The target is prolactin from the guinea pig, Cavia porcellus.

Target sequence: MNAKARGSLLMVLLMSSLLLWKNVASLSHCTAKLAHQTTLPRLLEHATILSDSIHVLTSELCHDFTTLYSQDTDIFSVLRKRCHTASITTPSDKEEILKMKEKDLIILVIYLMRSWDDPLSHLMAQAVHLPEVPLNFMEKSQSIQEKIQQLLEGLKTMARQLGLQVTDYVDYAVWTELAPLNSDKGKDFTDAFHHLCHCLLRDTYKVDSFLKVLKAYVSHDRHK

Starting binder sequence: MTLSEVLDMSDEEFAAYLRANPEDAAAFRETLPPEEQLGDDPGDPDFIEAVLRQRERLRERRR

Computed backbone of the complex, before any changes:
């Protein structure tokens, strides 16, 4: 192996990458123009793919955690605990969802999803203190967090297209429950994880349901 | 009651449990999608049907 042979191969690879980058940049420009013209129904199509994936991943996360730590736990004692997002009033059936203005429903979904930024980050930071971490727990948690951020950006784009100002969708429920600081707290620590996981699952299910109903309504109404 | 016990009960047994334990029925209702939350009265057959449907979804996820 000699420096001239490596340098020539590196130059060919660099030139090939630049040519591919130019082709990708041209395709990206066309994609950006199409995205700039993207209508509310198309934005909702993408949003519901994300919300569905978020809900499915959260369901798997909570199942994996329950399998390891909560086989003997009274499930109803977990389900009865109040979530920090319980202060957020949400529609309780399809009729109530359909009565909400598109703007208000989008604000509500942003409100719910923004309320999870802090507790989800804390959950991931504290997972190292679990006696046993479920396989792929950190990868799933990171994926959920990333998808929530992508969903929030899409929802904010929809909000701007509907004439909302930034101050209309900055609210969130403040999470004030302290996670255990000590890894040897045992049951209280794992109960706190179980409670957060349940609450996230409930809220991601609500978001997925709300967006799917909105997508169906907007698509049906526009084709009348 | 553990999740495994809930998922393994018969429909009749689970419905009877929820009728006898309205706080647990209300808590389980919160696991349903919002469009299926038809109140929280375990004496209402439509409520029981929605709850049994949710339990079936949870059984399928376990598989």
């Amino acid at each position: 192996m000699n420096a001239k042979a490596r340098g020539s191969l590196l130059m060919v690879l660099l030139m090939s990458s630049l040519l591919l980058w130019k082709n990708v940049a041209s395709l990206s420009h066309c994609t950006a123009k199409l995205a700039h013209q993207t209508t509310l129904p198309r934005l909702l199509e993408h949003a519901t793919i994300l919300s569905d994936s978020i809900h499915v991943l959260t369901s798997e996360l909570c199942h994996d955690f329950t399998t390891l730590y909560s086989q003997d736990t009274d499930i109803f004692s977990v389900l009865r605990k109040r979530c920090h997002t319980a202060s957020i009033t949400t529609p309780s059936d399809k009729e109530e969802i359909l009565k909400m203005k598109e703007k208000d429903l989008i604000i509500l979904v942003i409100y719910l999803m923004r309320s999870w930024d802090d507790p989800l980050s804390h959950l991931m930071a504290q997972a190292v203190h679990l006696p046993e971490v479920p396989l792929n727990f950190m990868e799933k948690s990171q994926s959920i967090q990333e998808k929530i951020q992508q969903l929030l950006e899409g929802l904010k784009t929809m909000a701007r297209q509907l004439g909302l100002q930034v101050t209309d969708y900055v609210d969130y429920a403040v999470w004030t429950e302290l996670a255990p600081l000590n890894s040897d707290k045992g049951k209280d620590f794992t109960d706190a994880f179980h409670h957060l996981c349940h609450c996230l699952l409930r809220d991601t299910y609500k978001v997925d349901s709300f967006l799917k109903v909105l997508k169906a309504y907007v698509s049906h109404d526009r084709h009348k | 009651m553990t999740l495994s016990e809930v998922l393994d009960m018969s429909d009749e047994e689970f419905a009877a449990y929820l009728r006898a334990n309205p706080e647990d029925a209300a808590a389980f209702r919160e696991t349903l999608p919002p469009e299926e939350q038809l109140g929280d009265d375990p004496g209402d057959p439509d409520f029981i049907e929605a709850v049994l449907r949710q339990r079936e979804r949870l059984r399928e996820r376990r598989r």

Every structure and every change in binding described here comes from computation, not measurement.

## Candidate 1: Glu30

The binder's Glu30, in helix 3, just grazes the target's Arg202 and Lys206. How does asparagine in its place affect the bound state?

Result: The predicted complex is strongly destabilised, so the starting design stays. The binder shifts, and Asn30 settles against target His198. A negative charge near those basic residues may matter even with little direct contact.

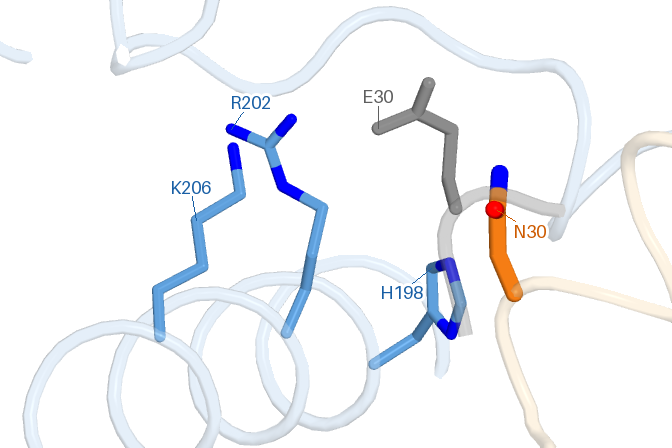
Asparagine in place of Glu30 near target His198, Arg202 and Lys206, with the old side chain gray, the new one orange and target residues blue. In every panel, a dashed line is a polar contact in that particular model; the text goes by what most predictions agree on, which may be fewer bonds.

## Candidate 2: Tyr17, Phe28, Gln37 and Asp46

Binder Tyr17 and Phe28 lie against target Phe76, Gln37 brushes target Ser92 and Asp93, and Asp46 has no steady partner. Will histidine, tryptophan, arginine and glutamate in their respective places make binding worse?

Result: No, predicted binding is better, and this becomes the best design so far. His17 keeps its contact, Trp28 spans target Phe76 and Leu79, Arg37 also brushes target Lys206, and Glu46 stays clear. Wider coverage of the hydrophobic patch may help, but no single mutation can take the credit.

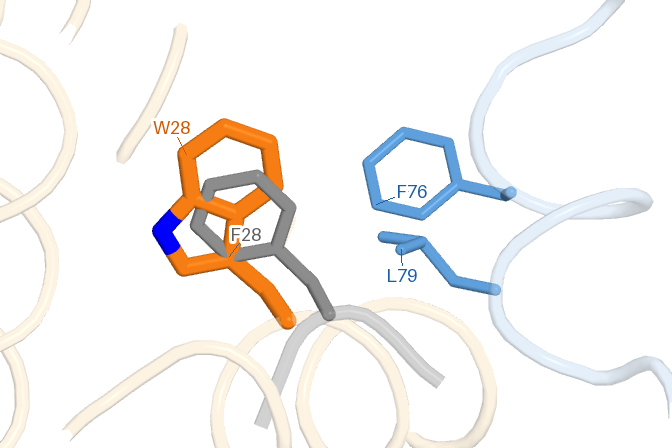
Tryptophan in place of Phe28, with target Phe76 and Leu79.

## Candidate 3: Gln54

Gln54, in the binder's helix 4, hardly reaches target Tyr205. With tryptophan in its place, would the complex be more or less stable?

Result: More stable, by prediction, and the mutation is carried forward. Trp54 rests against that tyrosine, and pairing the aromatic rings may contribute to the gain.

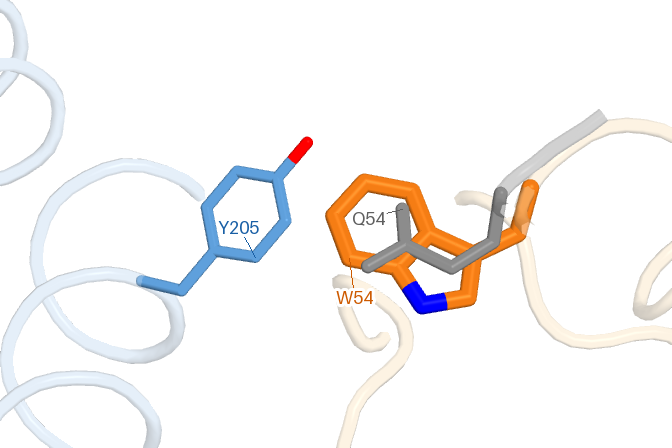
Tryptophan in place of Gln54, with target Tyr205.

## Candidate 4: Glu35

Glu35, in a binder loop, touches target Lys94, Ser209 and Val213 and hydrogen bonds to the serine. Does aspartate in its place loosen the binder's hold?

Result: No, the predicted hold becomes firmer, making this the best design so far. Asp35 keeps those contacts and adds a hydrogen bond from its backbone to target Ser209, while binder Arg61 engages target Tyr205. The shorter side chain probably lets the loop sit closer without sacrificing charge.

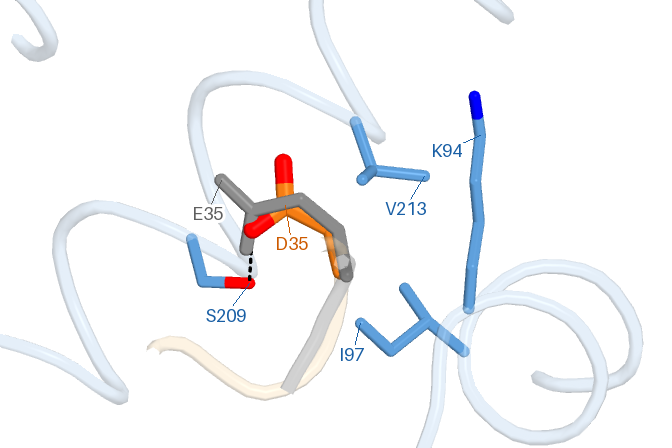
Aspartate in place of Glu35, with target Lys94, Ile97, Ser209 and Val213.

## Candidate 5: Asp24

Asp24, in the binder's helix 3, touches target Phe76 and forms a salt bridge with target Arg80. Does tryptophan in its place improve or spoil binding?

Result: It is predicted to spoil it badly and is dropped. No reliable bound arrangement emerges. Tryptophan cannot form the salt bridge, and its bulk may crowd the site.

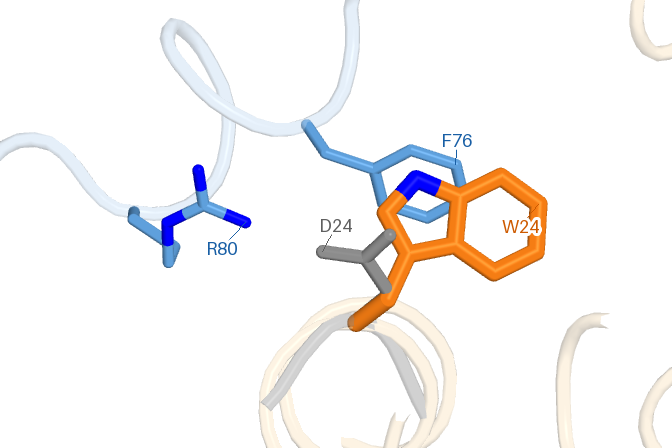
Tryptophan in place of Asp24, laid onto the earlier pose, with target Phe76 and Arg80.

## Candidate 6: Leu3

Leu3, in the binder's helix 1, leans on target Ile75. Is tyrosine in its place an upgrade?

Result: More of a sidegrade in predicted binding, so leucine stays. Tyr3 keeps that contact and reaches target Thr66, but binder Arg29 loses its hydrogen bond to the backbone of target Ser92. Gain and loss may cancel.

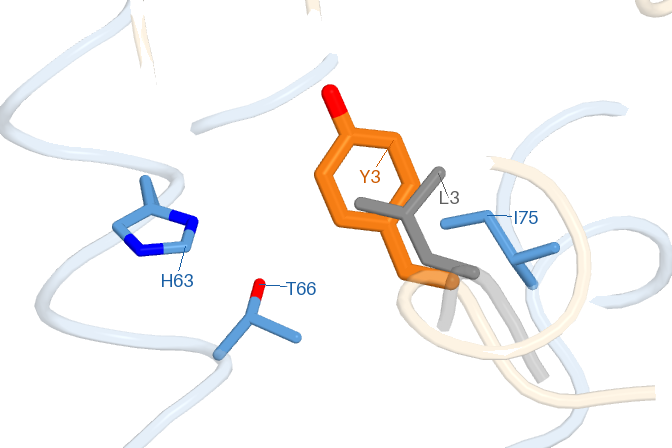
Tyrosine in place of Leu3, with target His63, Thr66 and Ile75.

## Candidate 7: Glu30

Binder Glu30 still sits at the fringe of target Arg202 and Lys206. What does leucine in its place do to the bound state?

Result: The modelled complex is much less stable, and glutamate stays. Leu30 meets target His198, Leu201, Arg202 and Tyr205, but the binder shifts, pulling its His17 off target Phe76 and its Trp28 off target Leu79. New packing apparently cannot make up for the lost charge and position.

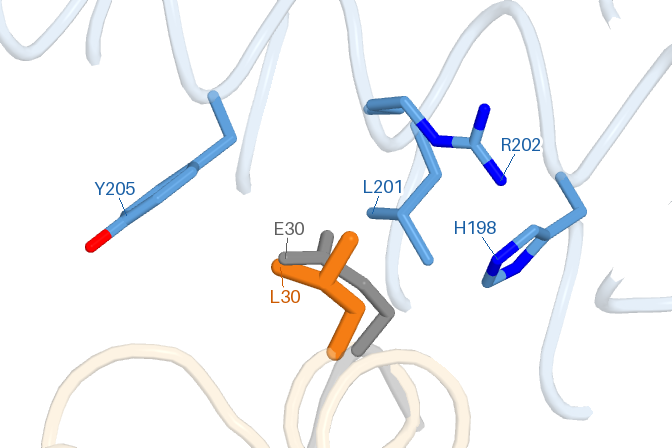
Leucine in place of Glu30, with the old binder laid onto the new pose beside target His198, Leu201, Arg202 and Tyr205.

## Candidate 8: Thr2, Leu3, Pro33 and Pro34

Binder Thr2 touches target Asp72, Leu3 touches target Ile75, and Pro33 skims target Tyr205 and Ser209. Binder Pro34 nestles against target Lys206, Ser209 and Phe210, sharing a backbone hydrogen bond with target Lys94. Will asparagine, phenylalanine, lysine and alanine in their respective places make binding worse?

Result: Yes, far worse by prediction, and none is kept. The binder moves: its Phe3 gains neighbours, but its Ala34 ends up by target His55, Leu201 and Tyr205. Removing the rigid prolines may unseat the loop, though the mutations cannot be judged separately.

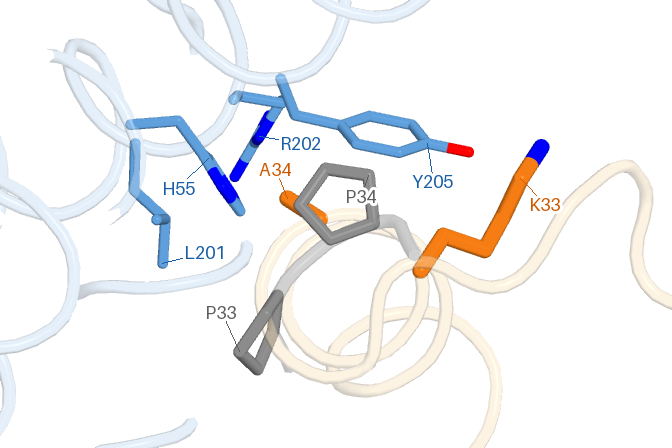
Alanine in place of Pro34 and lysine in place of Pro33, with the old binder laid onto the new pose beside target His55, Leu201, Arg202 and Tyr205.

## Candidate 9: Leu18

Leu18, in the binder's helix 2, makes only glancing contact with target Phe76. Would tyrosine in its place leave the complex more or less stable?

Result: Much less stable, in the prediction, so leucine stays. Tyr18 finds no steady partner, and binder Asp35 and Arg61 lose some packing. The local contacts do not explain so large a drop.

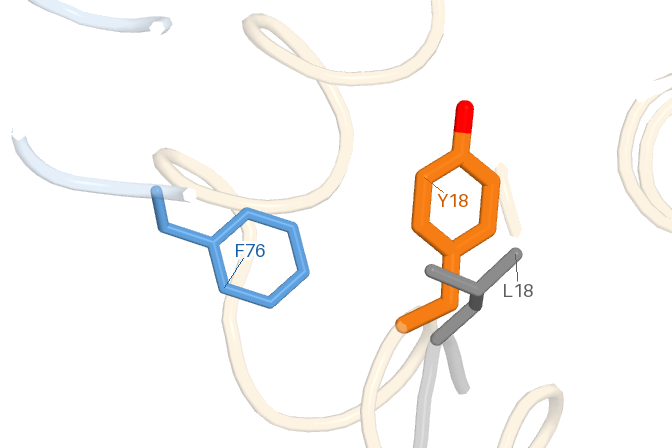
Tyrosine in place of Leu18, with target Phe76.

## Candidate 10: Met1, Val6, Asp35 and Arg61

Binder Met1 and Val6 touch target Phe76, with Met1 also hydrogen bonding to target Asp74 and Ile75. Binder Asp35 bonds to target Ser209, and Arg61 to target His55 and Tyr205. Do glutamate, glutamine, glutamate and phenylalanine in their respective places weaken the hold?

Result: Yes, the predicted hold is greatly reduced, and all are dropped. The binder has no trustworthy placement. Polar groups around the target's Phe76 and the loss of arginine's hydrogen bonds are both plausible causes.

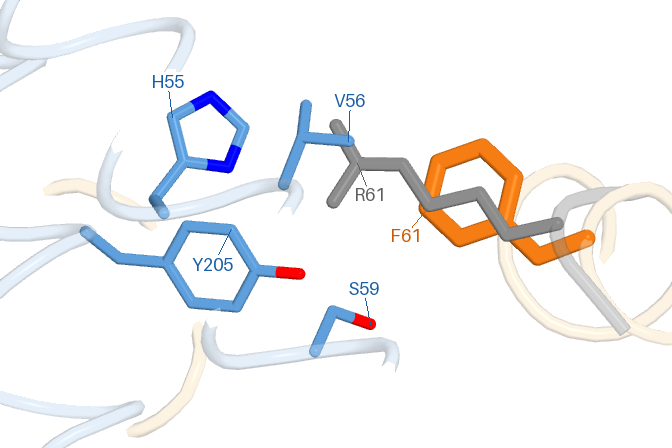
Phenylalanine in place of Arg61, laid onto the earlier pose, with target His55, Val56, Ser59 and Tyr205.

## Candidate 11: Trp54

Binder Trp54 rests on target Tyr205. Does serine in its place improve or spoil binding?

Result: It is predicted to do neither, and tryptophan stays. Ser54 makes no steady contact, but binder Pro33 now meets target Tyr205 and binder Leu18 meets target Phe76. These may compensate, suggesting that the large ring is dispensable.

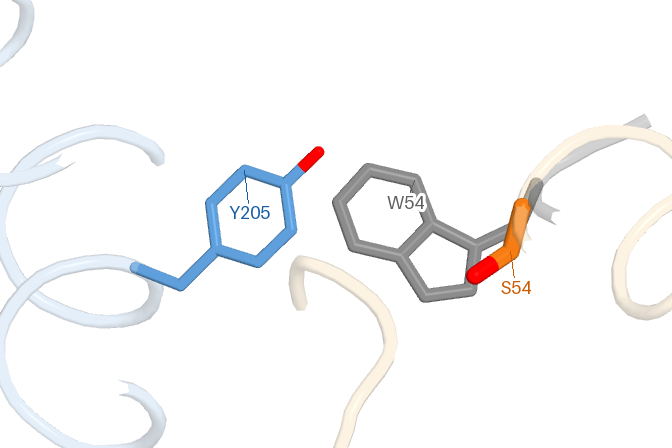
Serine in place of Trp54, with target Tyr205.

## Candidate 12: Glu30

Back to binder Glu30 and its light contact with target Arg202 and Lys206. Is tryptophan in its place an upgrade?

Result: No, it is a steep predicted downgrade and is dropped. Trp30 covers target His198, Leu201, Arg202 and Tyr205, while binder Thr31 leaves target Leu79. Polar, aliphatic and aromatic replacements all fare poorly, which points to the charge they all lack.

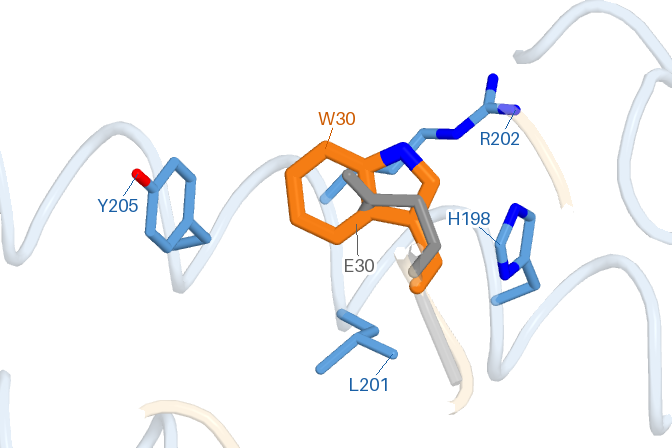
Tryptophan in place of Glu30, with the old binder laid onto the new pose beside target His198, Leu201, Arg202 and Tyr205.

## Candidate 13: Trp28, Arg37, Trp54 and Arg61

Binder Trp28 covers target Phe76 and Leu79, Arg37 bonds to the backbone of target Ser92, Trp54 touches target Tyr205, and Arg61 bonds to target His55 and Tyr205. How is the bound state affected by isoleucine in place of Trp54 and tyrosine in place of the other three?

Result: It is sharply destabilised in the model, and none is kept. Tyr28 misses target Leu79, and Ile54 scarcely reaches target Tyr205. Binder Tyr37 and Tyr61 touch target Asp93 and Ser59 respectively, without the arginines' hydrogen bonds. These losses probably add up.

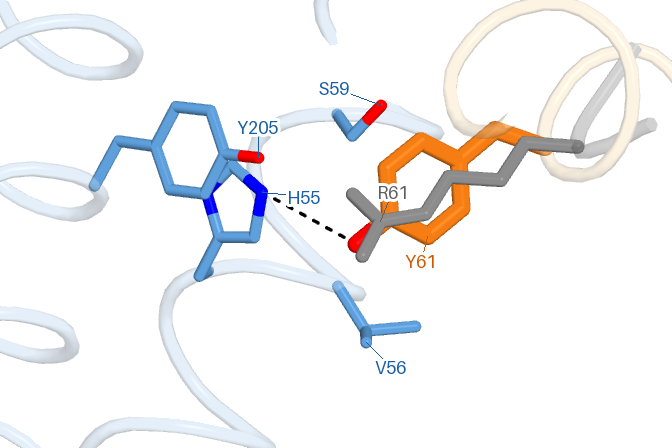
Tyrosine in place of Arg61, with target His55, Val56, Ser59 and Tyr205.

## Candidate 14: Asp35

Binder Asp35 fits against target Lys94, Ser209 and Val213, bonding to the serine through both side chain and backbone. Will glycine in its place make binding worse?

Result: Yes, predicted binding is far worse, so aspartate stays. Gly35 retains only the backbone bond. The side chain's packing and polar interactions likely matter, and glycine may also make the loop floppy.

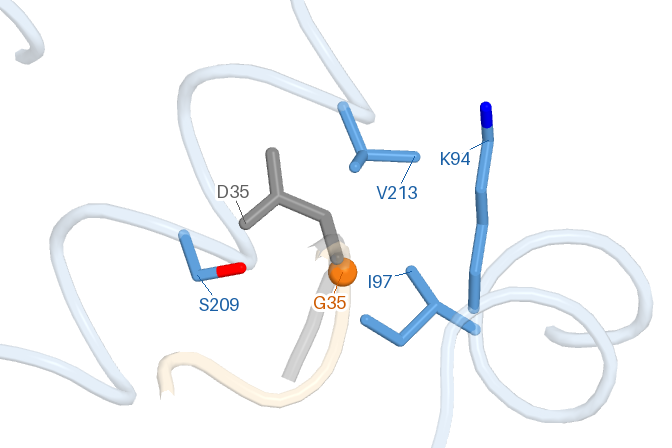
Glycine in place of Asp35, with target Lys94, Ile97, Ser209 and Val213.

## Candidate 15: Trp28, Asp35, Arg37 and Trp54

Binder Trp28 sits on target Phe76 and Leu79, Asp35 and Arg37 bond to target Ser209 and Ser92 respectively, and Trp54 meets target Tyr205. With phenylalanine, glutamate, histidine and leucine in their respective places, would the complex be more or less stable?

Result: It is predicted to be far less stable, and all are dropped. Phe28 and His37 preserve their contacts, but Leu54 only skims target Tyr205. Glu35 loses target Val213 and the backbone bond to target Ser209. Undoing the earlier gain at position 35 probably explains part of the drop.

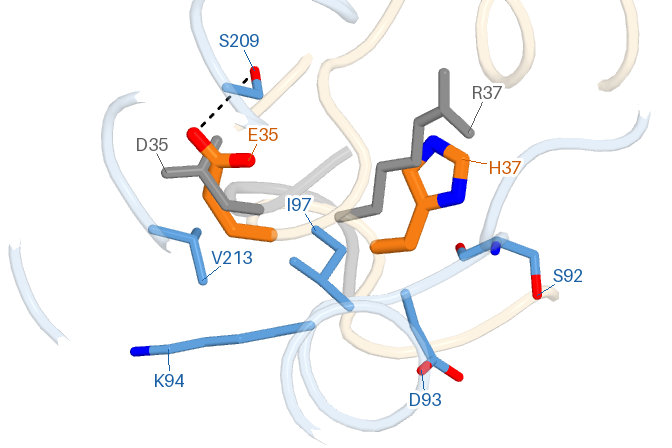
Glutamate in place of Asp35 and histidine in place of Arg37, with target Ser92, Asp93, Lys94, Ser209 and Val213.

## Candidate 16: His17, Asp24, Pro34 and Arg37

Binder His17 and Asp24 touch target Phe76, and Asp24 pairs with target Arg80. Binder Pro34 lies against target Lys206, Ser209 and Phe210, while Arg37 bonds to target Ser92. Do glycine, tryptophan, alanine and aspartate in their respective places reduce the hold?

Result: Yes, the predicted hold is much weaker, and none is kept. No dependable pose appears. Trp24 had this effect alone, so it could be sufficient here.

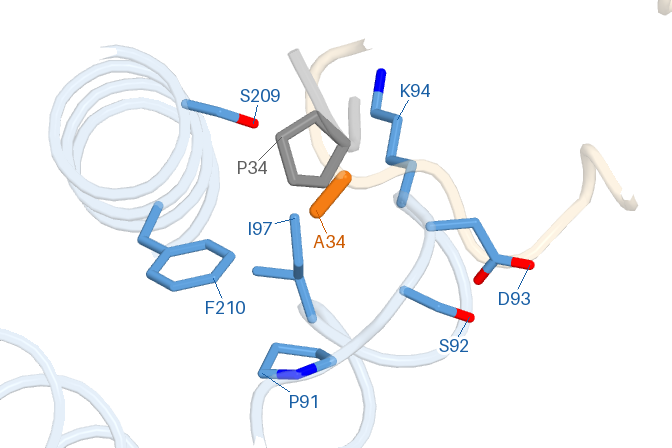
Alanine in place of Pro34, laid onto the earlier pose, with target Ser92, Lys94, Ser209 and Phe210.

## Candidate 17: Leu3

Binder Leu3 lies against target Ile75. Does aspartate in its place improve or spoil binding?

Result: It spoils predicted binding severely, so leucine stays. Asp3 still touches target Ile75, and binder Arg29 loses its bond to target Ser92. The tolerated tyrosine lost that bond too, so a charge against a hydrophobic surface is the likelier cause.

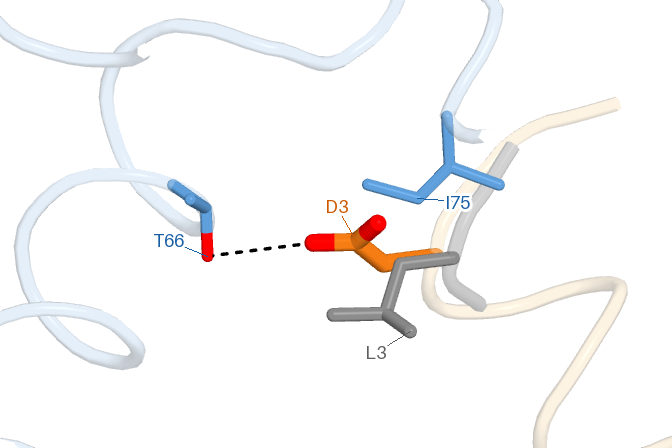
Aspartate in place of Leu3, with target Thr66 and Ile75.

## The best design overall

Candidate 4 comes out on top, with a confidently modelled interface and far better predicted binding than the start. Its mutated residues are His17, Trp28, Asp35, Arg37, Glu46 and Trp54.

Final sequence: MTLSEVLDMSDEEFAAHLRANPEDAAAWRETLPPDERLGDDPGDPEFIEAVLRWRERLRERRR

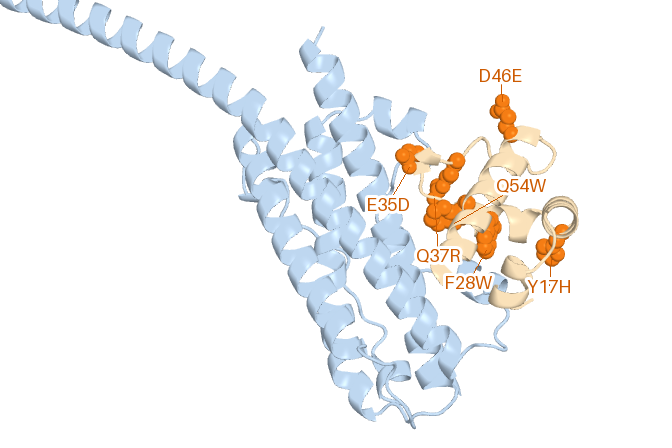
The whole final complex, with the target pale blue, the binder pale orange and side chains that differ from the start as orange spheres.

## What this target wants

The predictions favor largely nonpolar cover over the target's Ile75, Phe76 and Leu79, supplied by binder Met1, Leu3, Val6, His17, Trp28 and Thr31. Position 3 accepts leucine or tyrosine, and position 18 does better with leucine than tyrosine.

They also favor well-placed acids on the binder: Asp24 paired with target Arg80, Glu30 near target Arg202 and Lys206, and the short Asp35 against target Lys94 and Ser209. Binder Pro34 against target Phe210, and the hydrogen bonds of binder Arg37 and Arg61, look worth keeping, though these residues were only changed alongside others. Near target Tyr205, binder position 54 accepts tryptophan or serine.

By these predictions, avoid an acid against the target's Ile75, glycine at binder position 35, and trading the binder's Asp24 or Glu30 for hydrophobic bulk, even where that adds contacts.